The starting design was an antibody Fv set against a DUF1798 domain-containing protein from Bacillaceae. Its light chain lay mainly along a target helix, while its heavy chain met a neighbouring loop and reached across to the same helix.

Target sequence: MKAKILENSEKLLYITDECVRRFENDSKKKEDVDFFHEVKPAFEDAMKVMSEWKRDVLAWRDEAKPKYLFPAQIDSAEENFEQLVLQSFYKDSKAIRFKNMKQSIDYTIETVMDRLEAHSSLQ

Starting design: VH: QVQLVQSGAEVKKPGASVKVSCKASGYTFTDYDINWMRQAPGQGLEWMGWIDPSDGETTYADKFQGRVTFTLDTSISTAYMELSRLRSDDTAVYYCARPKNEEYMELAYWGQGTLVTVSS VL: DVVMTQSPLSLPVTLGQPASISCRSSQSLSRSGSSSRIHWYLQKPGQSPQLLIYLGSIQASGVPDRFSGSGSGTDFTLKISRVEAEDVGVYYCMQFLDLLLTFGQGTKLEIK

Antibody residues carry the prefix H: or L: for the heavy or light chain and are numbered sequentially along each chain; residues without a prefix belong to the target. The target loop presented Lys67, Tyr68 and Phe70. The helix presented Tyr107, which both chains surrounded, and an acidic stripe of Glu110, Asp114 and Glu117, which faced CDR-L1. All structures and binding outcomes described here came from prediction, and none was measured. Each mutant was compared with the baseline, the best design up to that point.

The first substitution, L:Gly33Asp, changed a CDR-L1 glycine whose backbone hydrogen-bonded to Glu110. In the prediction, the mutant looked like a worse binder than the baseline. It could not be placed reliably on the target. A carboxylate so near Asp106 and Glu110 was probably repelled, and the loop may also have needed the flexibility of glycine.

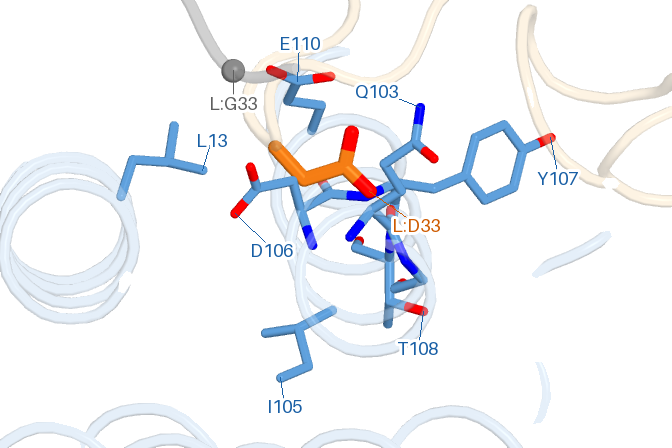
L:Gly33Asp overlaid on the baseline pose near Asp106, Tyr107 and Glu110, with the old residue in gray, the new one in orange and target residues in blue. Each close-up shows one of several predicted models, with close polar atoms joined by dashes; the discussion ignores those that don't recur across predictions.

H:Tyr104Glu replaced a CDR-H3 tyrosine that hydrogen-bonded to Ser104 and rested against Tyr107. This mutant was a weaker predicted binder than the baseline. No dependable complex emerged, but glutamate was plausibly a poor substitute for a ring that offered both a broad packing surface and a hydroxyl at its tip.

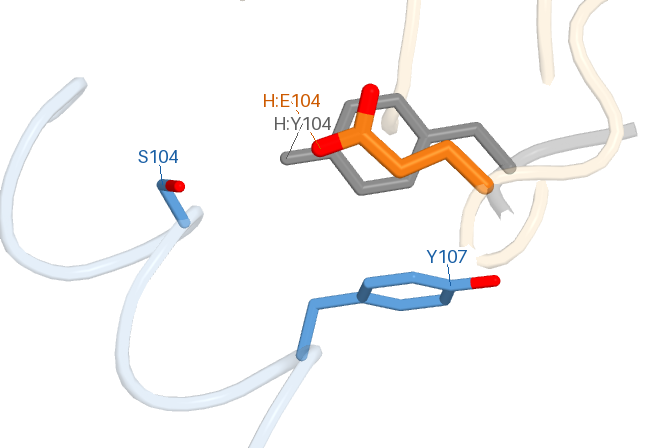
H:Tyr104Glu beside target residues Ser104 and Tyr107.

L:Ser34Gly removed a CDR-L1 side chain that hydrogen-bonded to Lys102 and Asp106, at a position whose backbone also bonded to Asp106. Here the substitution lowered predicted binding, and the pose became uncertain. In this baseline, the interface may have depended on the hydroxyl to steady the loop.

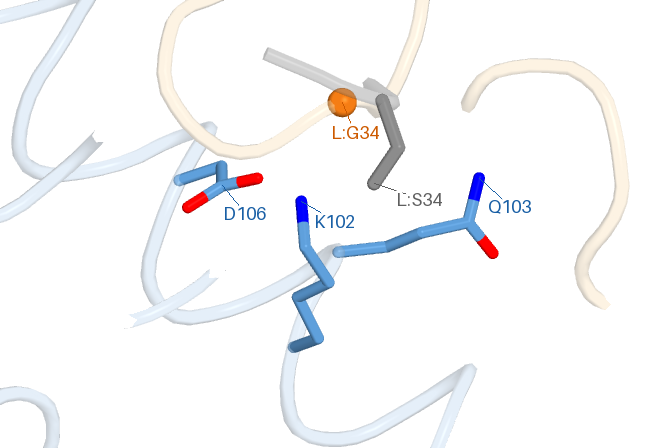
L:Ser34Gly overlaid on the baseline pose, with Lys102, Gln103 and Asp106.

H:Met105Ala shortened a CDR-H3 residue that lay against Tyr68. Put simply, the antibody was expected to stick to the target less tightly. Its position could not be established with confidence; a methyl group was probably too short to cover the ring as methionine had.

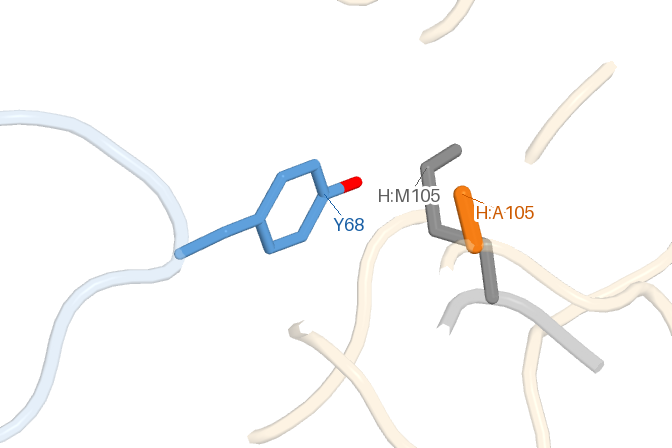
H:Met105Ala next to target Tyr68.

L:Arg37Ser altered an arginine that leaned on Tyr107 and formed salt bridges with Glu110 and Asp114. As modelled, the mutant looked like a poorer binder than the baseline and had no well-defined pose. Serine lacks both the length to lie along the ring and the charge to pair with the acids, and either loss could have mattered.

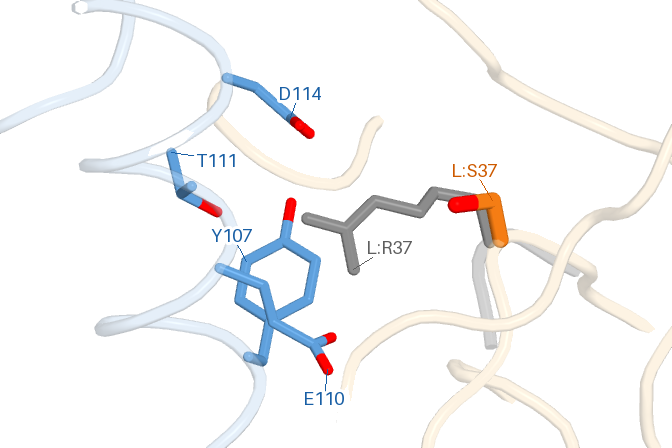
L:Arg37Ser overlaid on the baseline pose, with Tyr107, Glu110, Thr111 and Asp114.

L:Arg31Trp replaced a nearby arginine, which touched Glu110 and Met113 and paired with the charges of Asp114 and Glu117. The mutant was computed to be a weaker binder than the baseline. No trustworthy arrangement was found, and it seemed likely that a bulky, neutral ring could not make up for the positive charge lost from the acidic stripe.

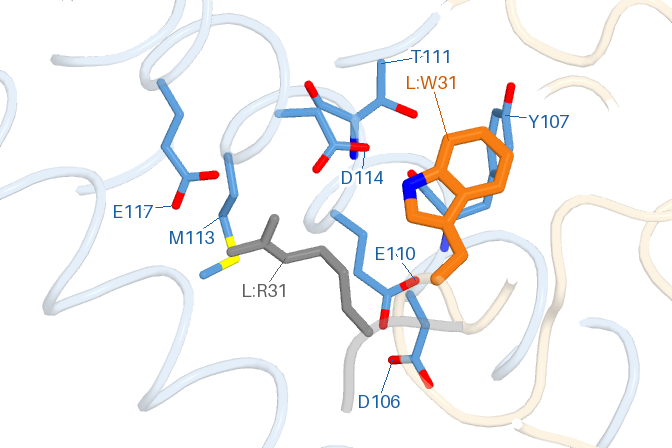
L:Arg31Trp overlaid on the baseline pose, near Glu110, Met113, Asp114 and Glu117.

H:Glu102Val changed a CDR-H3 glutamate that nestled against Tyr68 and Phe70. Here valine lowered modelled binding and left the placement unresolved. Although aromatic neighbours might seem to suit a hydrophobic residue, valine is shorter and branches near the backbone, so it may have missed the rings or distorted the loop.

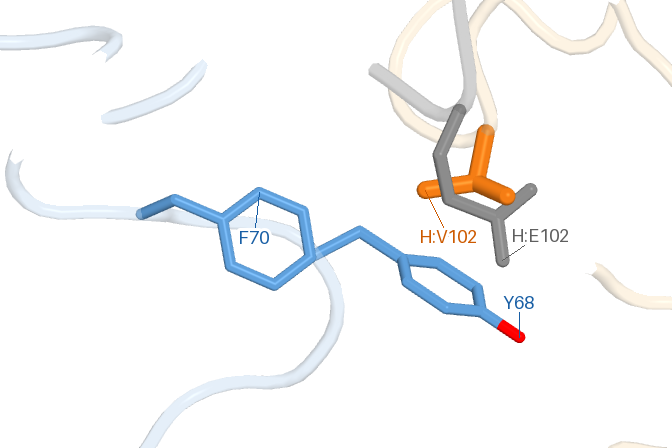
H:Glu102Val with target residues Tyr68 and Phe70.

L:Leu55Ile exchanged a CDR-L2 leucine, in contact with Tyr107, for its isomer. The substitution was predicted to make the antibody stick more tightly, and the mutant became the baseline. Isoleucine still met Tyr107, and elsewhere H:Glu103 gained contact with Phe70. A small adjustment in how the antibody sat was possible, but the contacts gave no clear explanation.

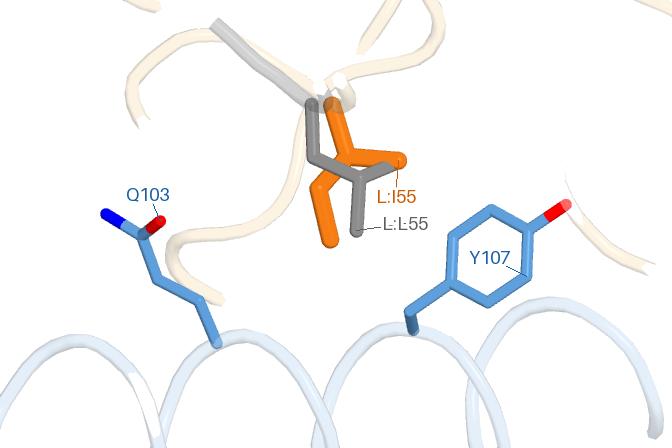
L:Leu55Ile with target residues Gln103 and Tyr107.

On that background, L:Ile58Tyr enlarged a CDR-L2 residue that touched Asn100. The mutant looked like a worse binder in the prediction and was set aside. Yet the tyrosine lay against Asn100 and Gln103 and hydrogen-bonded to the backbone of Asn100 and Ser104, while the backbone of L:Ser32 gained a bond to Glu110. These contacts did not explain the decline, a reminder that added interactions can carry unseen costs in strain or desolvation.

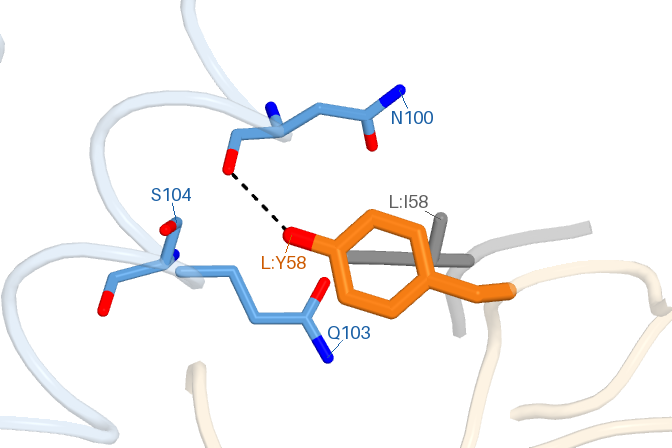
L:Ile58Tyr with target residues Asn100, Gln103 and Ser104.

H:Glu103Gly removed a CDR-H3 side chain that rested on Phe70 and Gln73, at a position whose backbone hydrogen-bonded to Tyr107. This mutant was a stronger predicted binder than the baseline and was carried forward. Glycine kept the backbone bond, and H:Trp50 came against Tyr68. Meanwhile H:Asp33 and H:Asp52 lost their salt bridges to Lys67, and H:Glu102 drew away from Tyr68. Glycine may have let the loop settle more comfortably, or spared the cost of partly burying an unpaired charge.

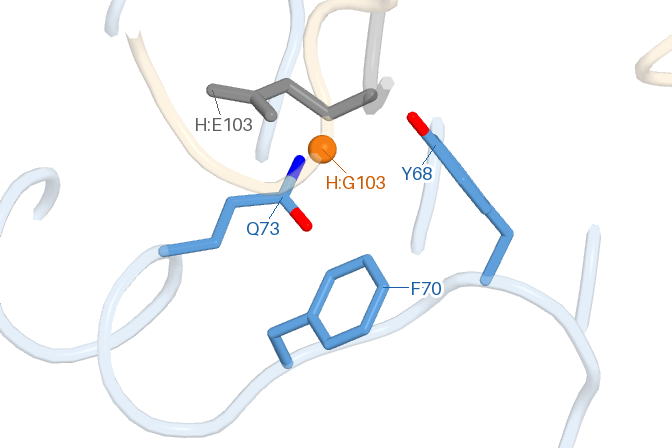
H:Glu103Gly with target residues Tyr68, Phe70 and Gln73.

H:Asp55Trp changed a CDR-H2 aspartate that had no persistent contact with the target. Here the substitution raised predicted binding, and it joined L:Leu55Ile/H:Glu103Gly in the baseline. The tryptophan packed against Arg61 and Lys65. Both have long hydrocarbon stems on which an indole can lie, so the gain probably came from extending the interface onto surface that aspartate had not reached.

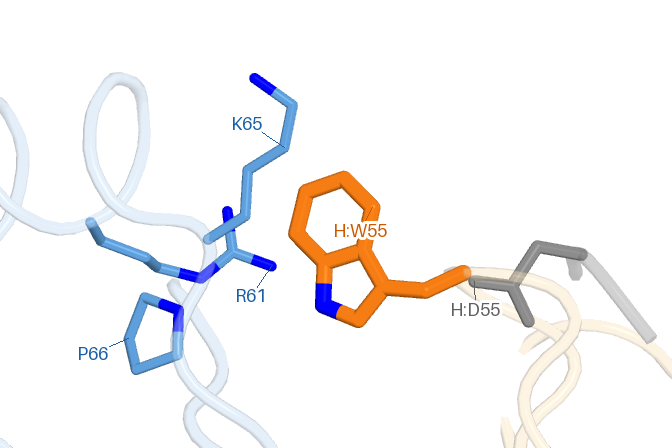
H:Asp55Trp with target residues Arg61, Lys65 and Pro66.

H:Trp50Phe reduced the size of the CDR-H2 ring that now touched Tyr68. Put simply, the antibody was expected to stick about as well as before, and the baseline kept tryptophan. Phenylalanine made the same contact, suggesting that the smaller aromatic surface was sufficient.

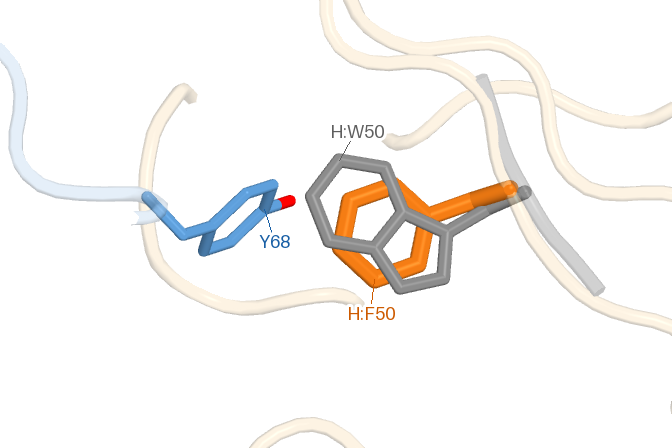
H:Trp50Phe next to target Tyr68.

H:Glu57Trp replaced a CDR-H2 glutamate that, in this baseline, lay against Lys67. The modelled mutant looked like a worse binder. Tryptophan found no lasting partner on the target, so the substitution apparently gave up a contact, and perhaps a favourable charge near the lysine, for nothing in return.

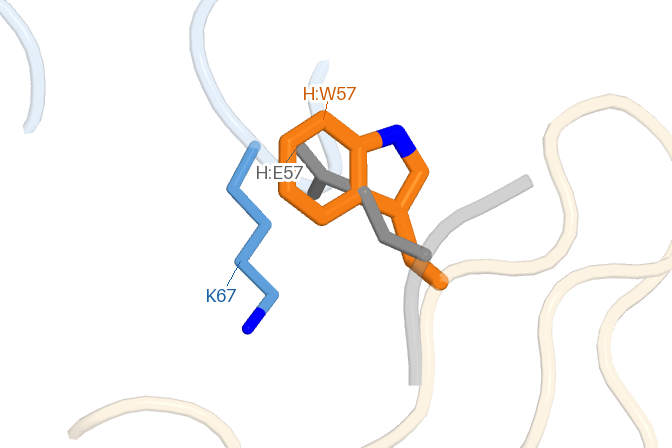
H:Glu57Trp near target Lys67.

H:Glu106Pro altered a CDR-H3 residue with no consistent target contact. The mutant was predicted to be a far weaker binder than the baseline, and no reliable pose was obtained. Lost side-chain contacts with the target could not account for this. Proline restricts the backbone and removes its amide hydrogen, so it probably deformed the loop that carried H:Tyr104 and H:Met105.

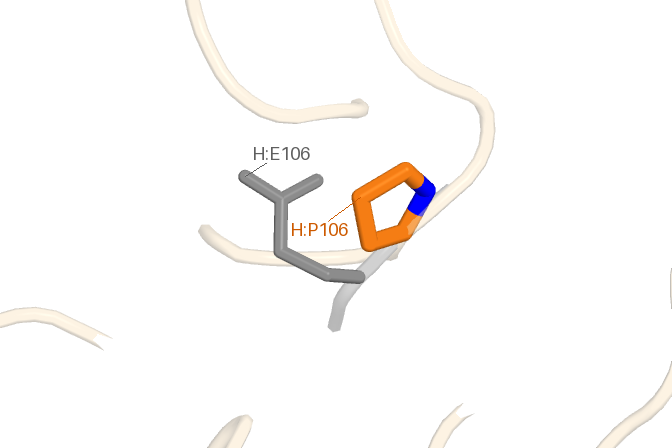
H:Glu106Pro, with no target residue close enough to be drawn.

L:Ile55Leu restored the original leucine where isoleucine now touched Gln103 and Tyr107. Here the substitution kept computed binding roughly steady, and isoleucine stayed in the baseline. Leucine met only Tyr107, and L:Arg31 lost touch with Met113. The earlier advantage of isoleucine thus seemed to depend on its background, being no longer evident once H:Glu103Gly/H:Asp55Trp were present.

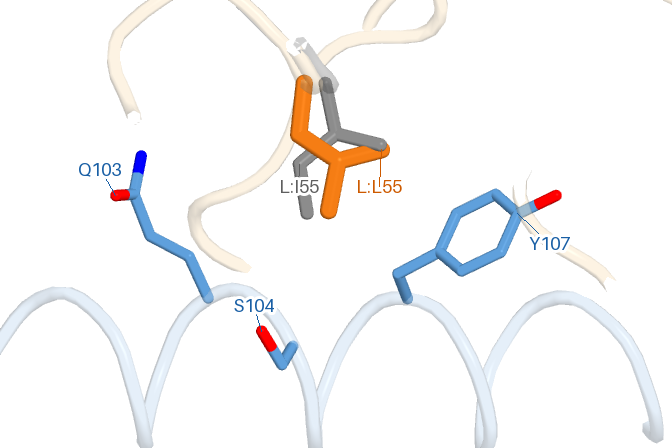
L:Ile55Leu with target residues Gln103, Ser104 and Tyr107.

L:Ser34Gly was then made in the current baseline, where the serine still hydrogen-bonded to Lys102 and Asp106. The antibody was predicted to stick much as before, and serine was retained. Glycine gave up those bonds but made a backbone hydrogen bond to Glu110. L:Arg31 lost its contact with Met113 and its salt bridge to Glu117, and L:Ile55 parted from Gln103. The substitutions accumulated since the start may have allowed the interface to absorb a change that the starting design could not.

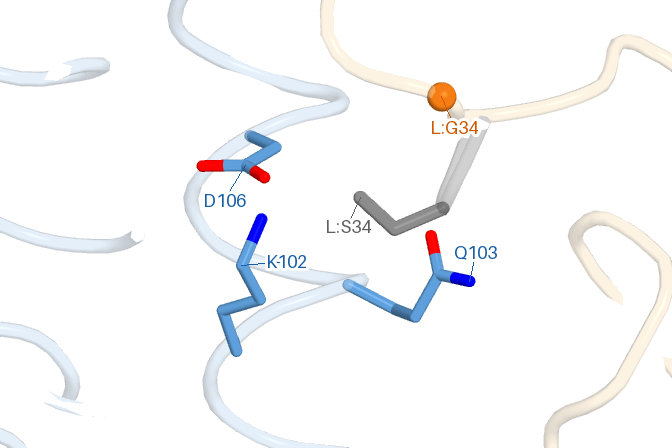
L:Ser34Gly with target residues Lys102, Gln103 and Asp106.

H:Tyr104Asn put a small, neutral amide in place of the tyrosine that bonded to Ser104 and lay against Tyr107. In the prediction, the mutant looked like a worse binder than the baseline. Asparagine still touched Tyr107 but made no bond to Ser104, and L:Ile55 lost contact with Gln103. Together with the glutamate mutant, this suggested that polarity alone could not replace the reach and ring of tyrosine.

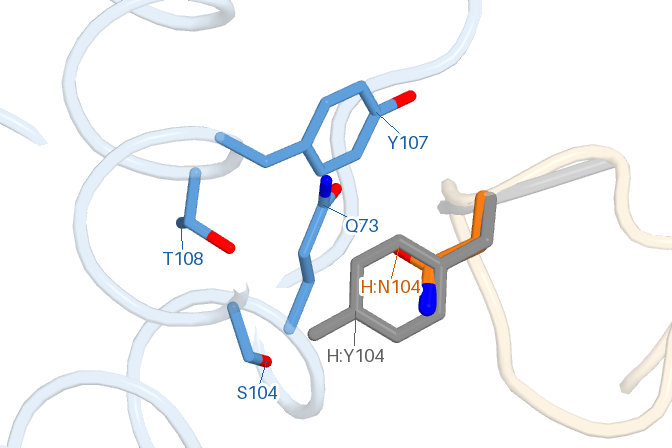
H:Tyr104Asn with target residues Gln73, Ser104, Tyr107 and Thr108.

The best design overall was therefore L:Leu55Ile/H:Glu103Gly/H:Asp55Trp. It was predicted to bind far better than the starting design, and its interface was modelled with confidence.

Final design: VH: QVQLVQSGAEVKKPGASVKVSCKASGYTFTDYDINWMRQAPGQGLEWMGWIDPSWGETTYADKFQGRVTFTLDTSISTAYMELSRLRSDDTAVYYCARPKNEGYMELAYWGQGTLVTVSS VL: DVVMTQSPLSLPVTLGQPASISCRSSQSLSRSGSSSRIHWYLQKPGQSPQLLIYIGSIQASGVPDRFSGSGSGTDFTLKISRVEAEDVGVYYCMQFLDLLLTFGQGTKLEIK

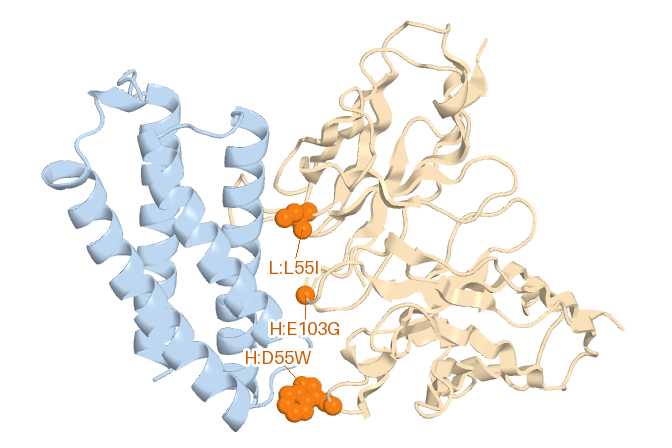
The whole final complex, with the target in pale blue, the antibody in pale orange and the side chains that differ from the starting design as orange spheres.

Along the target helix, the predictions favoured a binder that enclosed Tyr107 and met the acidic stripe with positive charge. That meant tyrosine at H:104, arginines at L:31 and L:37, and glycine rather than an acid at L:33. A branched aliphatic residue suited L:55, where isoleucine matched or bettered leucine. At the target loop, they favoured the long side chain of H:Met105 and an aromatic ring at H:50, either tryptophan or phenylalanine, against Tyr68. They also favoured keeping H:Glu102 beside Phe70 and H:Glu57 beside Lys67, placing glycine at H:103, whose backbone held Tyr107, and placing tryptophan at H:55 to reach Arg61 and Lys65.

The predictions disfavoured shortening H:Tyr104, H:Met105 or L:Arg37, and putting valine at H:102 or, above all, proline at H:106. Serine at L:34 was the safer choice, although the improved design tolerated glycine. Large aromatic residues were no general remedy: the gain at H:55 was not repeated with tryptophan at H:57 or L:31, or with tyrosine at L:58.